The target is a LAGLIDADG homing endonuclease from Oscillospiraceae, or possibly one domain of it.

Target sequence: MMTAKINFITNNLLVDMTCRENELRSSLQNIGILIVPNMIYLDNRRTLQIQLNANDEVGEIVKTLINTERDTLGTVQRLCRSVYCLNAKHRAELIEMIENGEITTAAEGIEMAKRLREPVQMCR

Starting nanobody, numbered sequentially along the chain: QVQLVESGGGLVQAGDSLRLSCAASGRTSSILQMGWFRQAPGKERERVASISSIGDTTDYADSVKGRFTISRDNAKRTLYLQMNTLKPEDTAVYYCAAIDYRFDFYWGQGTQVTVSS

Structure prediction before any mutation:
């Protein structure tokens, strides 16, 4: 799916964005960031740089939904986690909607993944 | 903007304690996190301790865990670092830092701490 490389002053962190929110928060705290992911914007800053790297075809397509000027690290985690938690059939359906231009934003991707996910489906 | 002024540095012996203070002034309502950094001669500036703006979450570098305590007094807009069981390797210039919602950093001028063996 997707990894984030996060550079904070002299510390760096590599995070799988399919992780749970609490796992992302713990990883940030280990490098001294106490700010919650939903308040961390993706824009490069002098002391904070975030690079998103897709590691498969699904990740490349999902990355097209991300607006680096408006979305937060928390939005990226929710998007990647929501897509990751779909079964193969529903994930393929969501990917087709992205490729067709029916879904163009991270918020739309999260909402559609929620609608496609079966109520009893477990995610690791 | 935010202005930060450190105080409380000095020369002490190994095993001694010091308490650093950082007075914050200006537009402090935009600050989400504060902390202490240090820089020893010939080394890069390193994180020592951090505290959230509401004071409910703290974090420490491994080298200072159990010896240093970060705290704040919101009424006085002051950040503290209680440094116990000081070691020669704690010798550095200590900087107060504040981070706003845009991740812009505000730094004090620093205060020297020297720990002799």
């Amino acid at each position: 799916m997707m990894t984030a490389k996060i550079n904070f002053i002299t510390n760096n962190l590599l995070v799988d964005m399919t992780c749970r929110e609490n796992e992302l928060r713990s990883s940030l705290q280990n490098i001294g960031i106490l700010i919650v992911p939903n308040m961390i914007y993706l824009d490069n800053r002098r002391t904070l740089q975030i690079q998103l790297n897709a590691n498969d075809e699904v990740g490349e397509i999902v990355k097209t939904l991300i607006n680096t000027e408006r979305d937060t690290l928390g939005t990226v985690q929710r998007l990647c986690r929501s897509v990751y938690c779909l079964n193969a059939k529903h994930r393929a359906e969501l990917i087709e909607m992205i490729e067709n231009g029916e879904i163009t934003t991270a918020a739309e991707g999260i909402e559609m993944a929620k609608r496609l996910r079966e109520p009893v489906q477990m995610c690791r | 903007q935010v202005q930060l002024v450190e105080s409380g540095g000095g020369l002490v012996q190994a095993g001694d304690s010091l308490r650093l203070s950082c007075a914050a002034s200006g537009r402090t309502s935009s600050i989400l996190q504060m902390g202490w950094f240090r820089q020893a001669p010939g080394k890069e500036r390193e994180r020592v301790a951090s505290i959230s703006s509401i004071g409910d979450t703290t974090d420490y570098a491994d080298s200072v865990k159990g010896r240093f305590t970060i705290s704040r007094d919101n009424a006085k807009r002051t950040l503290y670092l209680q440094m116990n069981t000081l070691k020669p390797e704690d010798t550095a210039v200590y900087y107060c830092a504040a981070i706003d919602y845009r991740f812009d950093f505000y730094w004090g001028q620093g205060t020297q701490v020297t720990v002799s063996s």

All structures and effects on binding are a model's predictions, presumably reasonable guesses but never measured.

What happens when the nanobody's CDR3 gains a hydroxyl group through p.Phe103Tyr?

Prediction: Affinity is far lower than for the starting design. Phe103 sits against the target's Phe8, Ile33, Ile35, Ile40 and Leu48, and its backbone hydrogen-bonds to target Thr47. With tyrosine, the model finds no reliable binding arrangement. These greasy neighbours probably offer the hydroxyl little in exchange for the water it must shed.

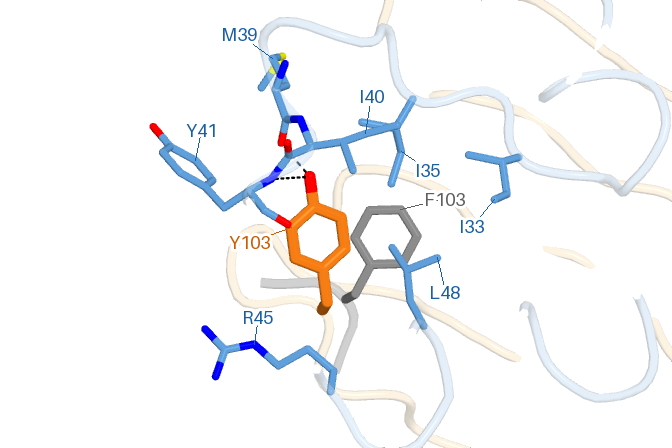
The site of p.Phe103Tyr with target Ile33, Ile35, Ile40 and Leu48, the old side chain in gray, the new in orange and the target's residues in blue. The close-ups each come from a single predicted structure, whose polar contacts are dashed; the description keeps to bonds found in a majority of the models.

How does p.Gln33Leu/p.Ser50Asn/p.Phe103Met/p.Phe105Tyr, spanning all three CDRs, compare with the start?

Prediction: It scores far below, and its placement is uncertain. Binder Gln33 hydrogen-bonds to the backbone of target Gly32 and Leu34, which a leucine side chain cannot do. Ser50 rests on target Leu34, and both phenylalanines contact target Phe8. Losing those hydrogen bonds or the ring at 103 could be costly, but the four effects cannot be separated.

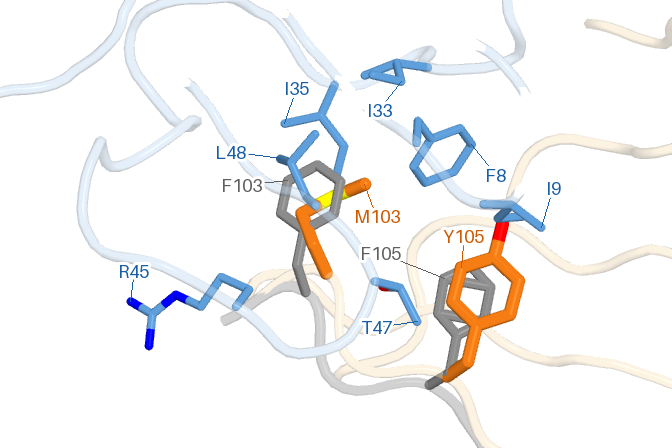
Mutations p.Phe103Met/p.Phe105Tyr with target Phe8, Ile9, Ile33, Ile35 and Leu48.

What follows from p.Gly55Asp/p.Phe103Trp/p.Phe105Leu, in CDR2 and CDR3?

Prediction: Affinity is higher, making this the best design so far. Trp103 keeps the contacts with target Ile35, Ile40 and Leu48, trades Phe8 and Ile33 for Asn44 and Thr47, and adds a hydrogen bond to the backbone of Met39. Tryptophan's ring NH may thus find a partner where tyrosine's hydroxyl could not. Leu105 keeps target Ile9 and Thr47 but lets go of Phe8, while position 55 has no lasting contact before or after. The credit belongs to the set.

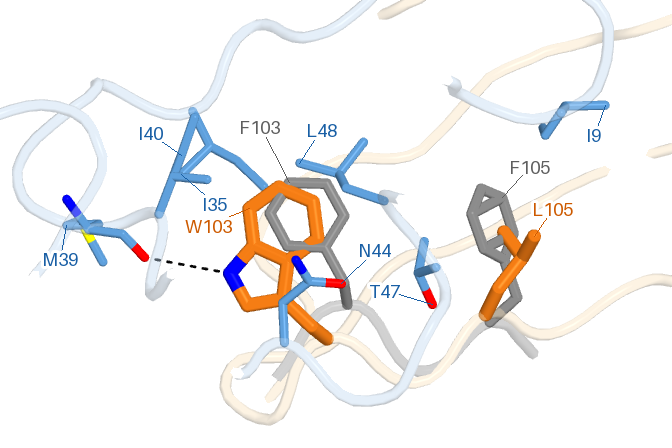
Mutations p.Phe103Trp/p.Phe105Leu with target Ile9, Ile35, Met39, Ile40 and Leu48.

With those three in place, what does p.Ser50Arg do in CDR2?

Prediction: This design scores above its parent and takes over as the best design so far. Serine touched target Leu34, whereas the longer arginine lies against target Gly32, where the lack of a side chain may leave room. Elsewhere, binder Thr57 gains a hydrogen bond to target Arg25, Ile54 meets target Met39, and Trp103 reaches target Phe8. Some contacts go, including those of framework Phe37 and Arg47. Arg50 forms no salt bridge, so the gain may come from reseating the nanobody.

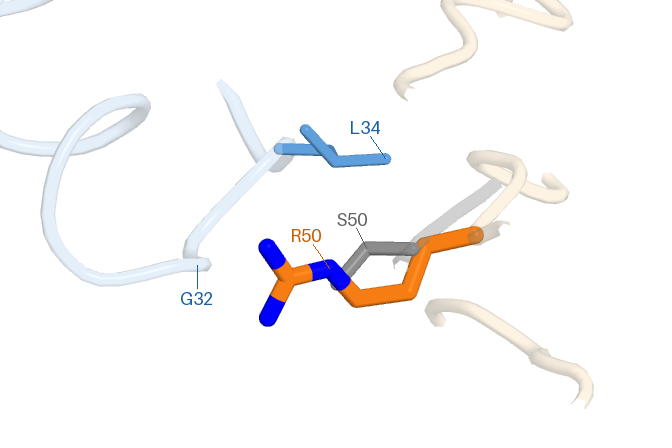
Mutation p.Ser50Arg with target Gly32 and Leu34.

Next door in CDR2, what comes of p.Ile51Trp?

Prediction: Affinity is much lower than for the best design so far. Ile51 only grazes target Leu34, and with tryptophan no dependable complex emerges. This position usually points into a nanobody's core, so a bulky ring may distort the loop.

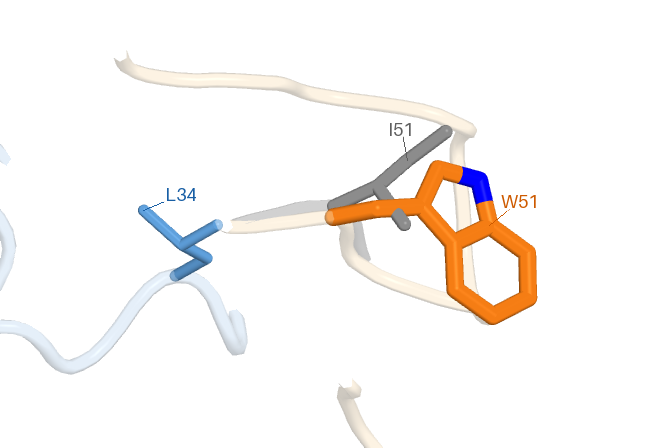
Mutation p.Ile51Trp with target Leu34.

Suppose CDR1 and CDR3 change together, with p.Leu32Arg/p.Tyr101Asn/p.Arg102Lys/p.Asp104Gln?

Prediction: The design scores well below the best design so far, and the model cannot place it with confidence. Binder Leu32 lies against target Ile35, an awkward neighbour for a charge. In the parent, Asp104 forms a salt bridge with target Arg46, which neutral glutamine cannot keep. These two are the likelier causes, since Tyr101 has no stable contact and Arg102 merely brushes target Arg45 and Arg46.

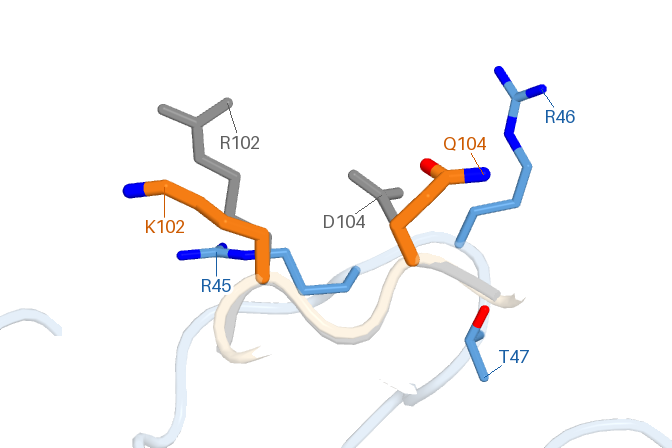
Mutations p.Arg102Lys/p.Asp104Gln with target Arg45, Arg46 and Thr47.

And if CDR3 receives only p.Asp104Glu?

Prediction: Affinity is essentially unchanged, and Asp104 stays for now. Both acids lie against target Arg46 and form a salt bridge with it. Arginine's flexible side chain can presumably accommodate a partner one carbon longer.

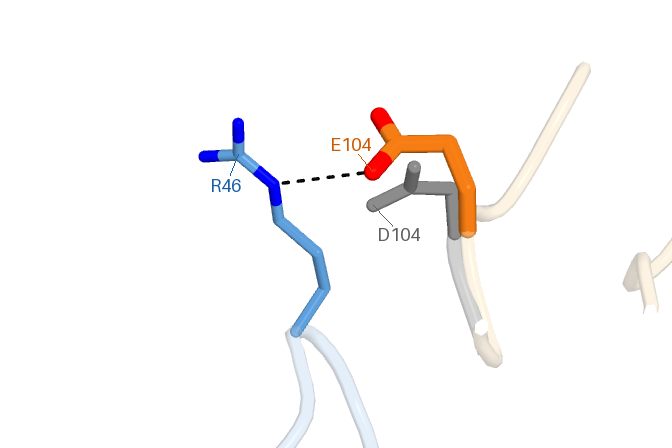
Mutation p.Asp104Glu with target Arg46.

Where does p.Arg50Ser/p.Tyr101Pro/p.Leu105Tyr, in CDR2 and CDR3, leave the nanobody?

Prediction: It scores far below the best design so far. Ser50 returns from target Gly32 to Leu34, the framework contacts reappear, and binder Thr57 loses its hydrogen bond to target Arg25, reversing much of the earlier shift. Tyr105 adds target Phe8 to the Ile9 and Thr47 that leucine skimmed, and Arg102 regains a salt bridge with target Asp43, yet these do not compensate. Position 101 still has no regular partner, though proline could constrain the loop.

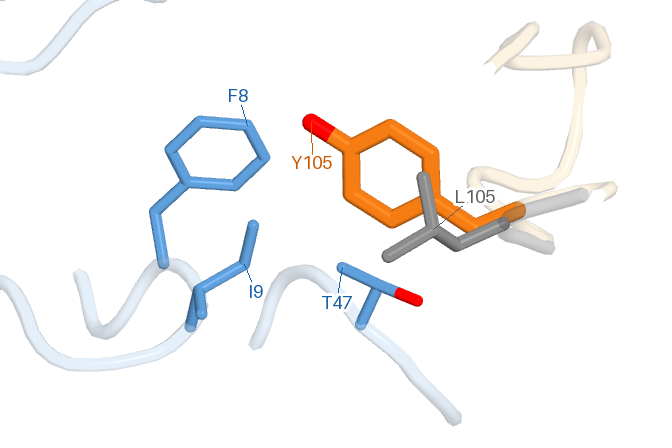
Mutation p.Leu105Tyr with target Phe8, Ile9 and Thr47.

How do three conservative swaps in the same loops, p.Arg50Lys/p.Ile51Leu/p.Leu105Ile, fare?

Prediction: Affinity is sharply lower, with no trustworthy binding geometry. Lysine keeps the charge of Arg50 but lacks its broad, flat end, which may matter beside target Gly32. Ile51 and Leu105 have only glancing contacts, the former with target Leu34 and the latter with Ile9 and Thr47. Shape may count for more than chemical class, though no single swap can be blamed.

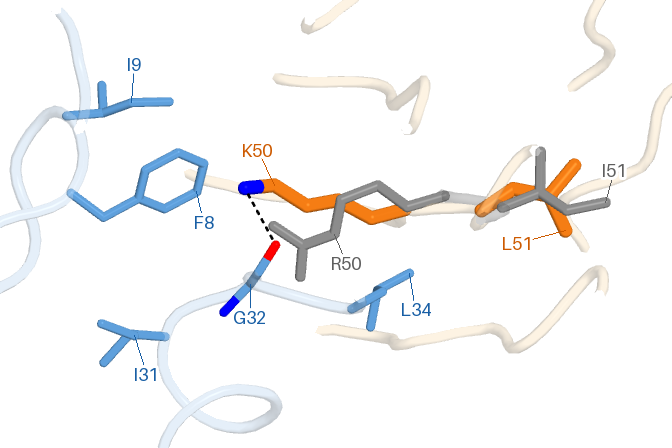
Mutations p.Arg50Lys/p.Ile51Leu with target Gly32 and Leu34.

What about p.Ser29Gly/p.Tyr101Ser/p.Arg102Asp/p.Asp104Glu, in CDR1 and CDR3?

Prediction: Affinity is higher, and all four mutations enter the best design so far. The contacts hardly explain it. Positions 29 and 101 have no persistent partner before or after, and Glu104, which made little difference alone, keeps the salt bridge to target Arg46. Arg102 brushed target Arg45 and Arg46, and Asp102 brushes only Arg46. Replacing a positive charge with a negative one beside these arginines plausibly relieves repulsion.

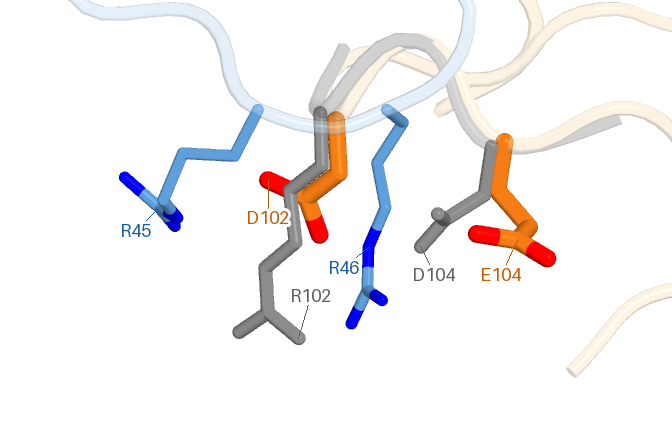
Mutations p.Arg102Asp/p.Asp104Glu with target Arg45 and Arg46.

What does p.Leu32Ala/p.Thr57Glu/p.Ile99Tyr, one mutation per CDR, do to this new parent?

Prediction: The result scores far below it, and the model settles on no convincing complex. Alanine offers target Ile35 less surface than Leu32 did, and tyrosine may crowd the spot where Ile99 meets target Phe8. Glutamate might seem suited to target Arg25, but it replaces Thr57, which already hydrogen-bonds there. Its own effect cannot be told from the others.

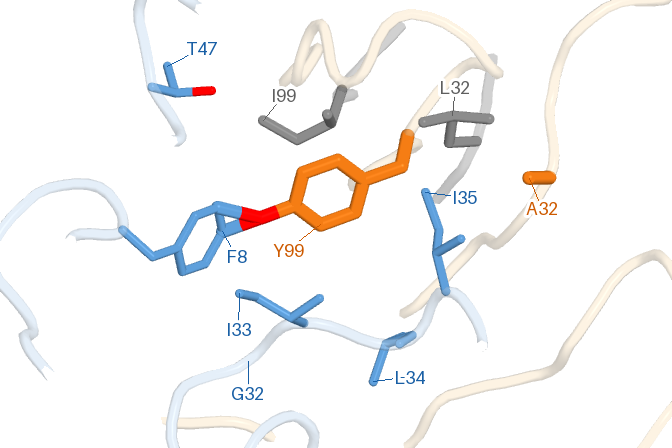
Mutations p.Leu32Ala/p.Ile99Tyr with target Phe8, Ile33 and Ile35.

How does redistributing acids and rings in CDR2 and CDR3, with p.Asp55Tyr/p.Asp102Tyr/p.Trp103Glu, turn out?

Prediction: Affinity is far lower, and the binding position is unresolved. In the best design so far, Trp103 nestles among target Phe8, Ile33, Ile35 and Leu48, a poor setting for a charged glutamate. Asp55 by now forms a salt bridge with target Arg25, which tyrosine cannot maintain, and Tyr102 removes an acid near target Arg46. Each could contribute.

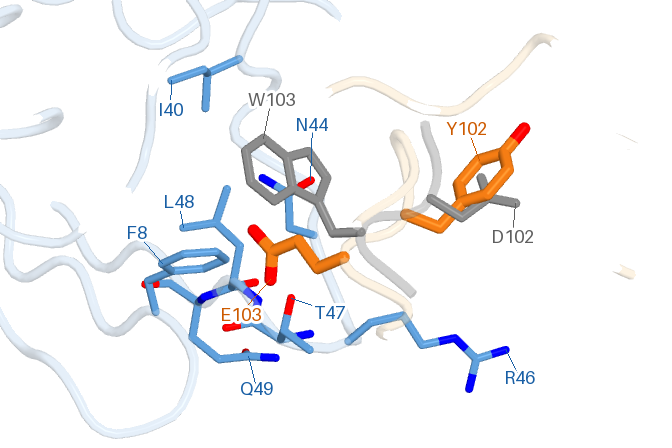
Mutations p.Asp102Tyr/p.Trp103Glu, laid onto the earlier design's pose, with target Phe8, Ile40, Arg46 and Leu48.

What if hydrophobic residues in those loops are exchanged for others, as in p.Ile51Leu/p.Ile54Leu/p.Leu105Met?

Prediction: This design scores a long way below the best design so far. Leu51 grazes target Leu34 just as isoleucine did. Leu54 keeps target Met39 and adds Ile35, while Met105 rests on target Ile9 and loses a faint touch with Thr47. These small differences do not explain the drop. All three designs that replace Ile51 do badly, hinting at a structural role, although only the tryptophan was tried alone.

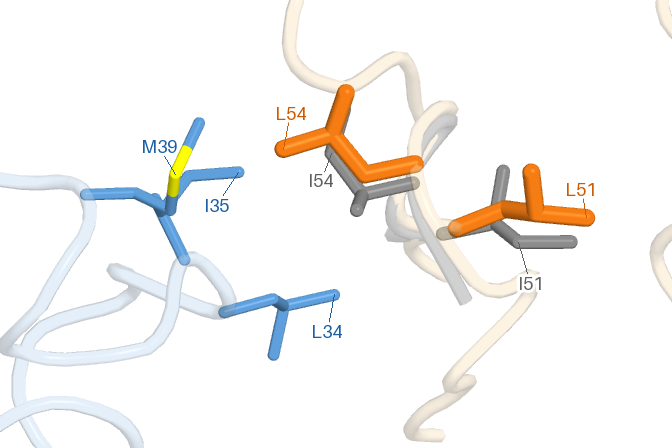
Mutations p.Ile51Leu/p.Ile54Leu with target Leu34, Ile35 and Met39.

What is the effect of removing a CDR2 side chain with p.Asp56Gly?

Prediction: Affinity stays about level, and Asp56 is retained. Neither residue makes a sustained contact with the target. Unlike its neighbours Asp55 and Thr57, this aspartate has no partner to lose.

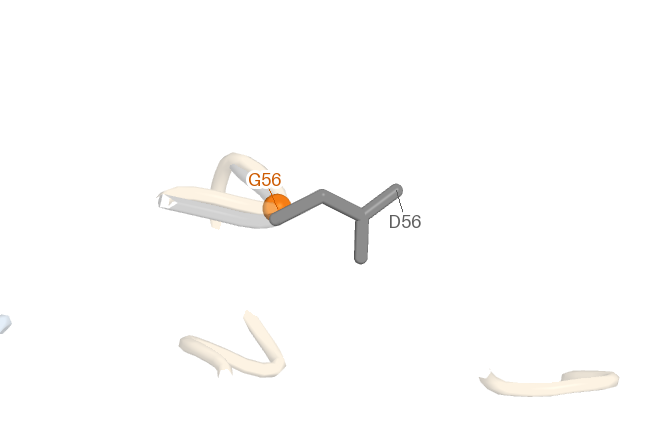
Mutation p.Asp56Gly, with no target residue near enough to be drawn.

How does p.Arg50Phe/p.Thr58Ser/p.Ile99Leu/p.Leu105Val, in CDR2 and CDR3, perform?

Prediction: Affinity is much lower than for the best design so far. Phe50 contacts target Leu34 as well as Gly32, Leu99 keeps target Phe8, Val105 rests on target Ile9 and Thr47, and Ser58 loses only a light touch on Leu34. However, binder Asp55 and Thr57 both lose their bonds to target Arg25, and Ile54 leaves target Met39. The added packing apparently cannot make up for this loosening of CDR2.

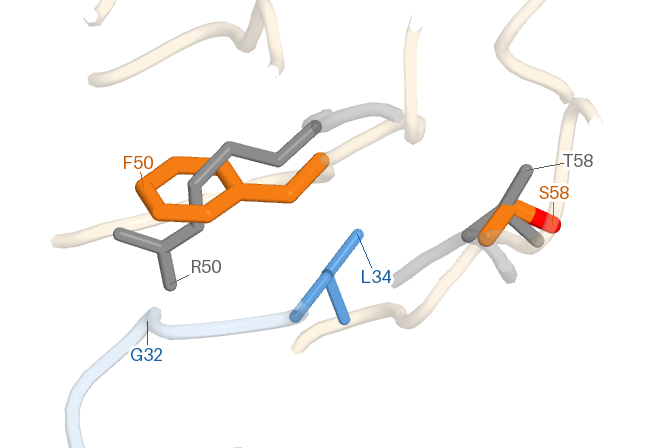
Mutations p.Arg50Phe/p.Thr58Ser with target Gly32 and Leu34.

The best design overall carries p.Ser29Gly/p.Ser50Arg/p.Gly55Asp/p.Tyr101Ser/p.Arg102Asp/p.Phe103Trp/p.Asp104Glu/p.Phe105Leu. Its predicted affinity is far higher than that of the start, with moderate confidence in the modelled interface.

Its sequence: QVQLVESGGGLVQAGDSLRLSCAASGRTGSILQMGWFRQAPGKERERVARISSIDDTTDYADSVKGRFTISRDNAKRTLYLQMNTLKPEDTAVYYCAAIDSDWELYWGQGTQVTVSS

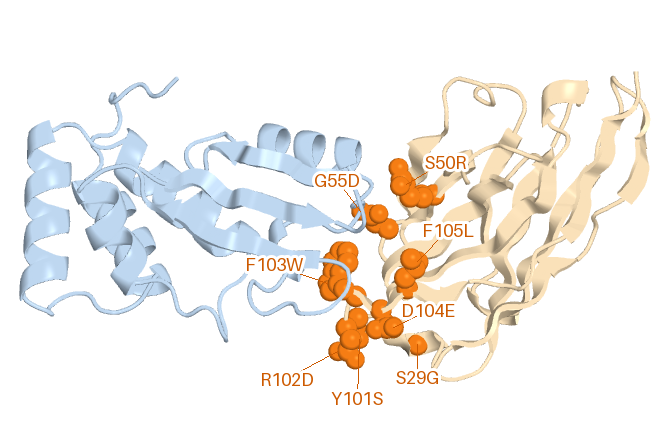
The whole final complex, with the target in pale blue, the binder in pale orange and the side chains that differ from the start as orange spheres.

So what does this target want from a binder? The predictions favor a large aromatic residue at binder position 103, with tryptophan in the best design, against target Phe8, Ile33, Ile35 and Leu48 and with its backbone bonded to Thr47. Around it, binder Leu32, Ile54 and Ile99 supply hydrophobic contacts to target Ile35, Met39 and Phe8 respectively, while binder Gln33 hydrogen-bonds to the backbone of target Gly32 and Leu34.

They also favor arginine at binder position 50, the only gain traced to a single mutation, and polar partners for the target's arginines: Asp55 and Thr57 for Arg25, and either acid at 104 for Arg46, perhaps helped by Asp102. They argue against tyrosine at 103 and tryptophan at 51. Less firmly, because the mutations came in groups, they warn against replacing Arg50, putting charges against the hydrophobic patch, or giving up the bonds to the target's arginines.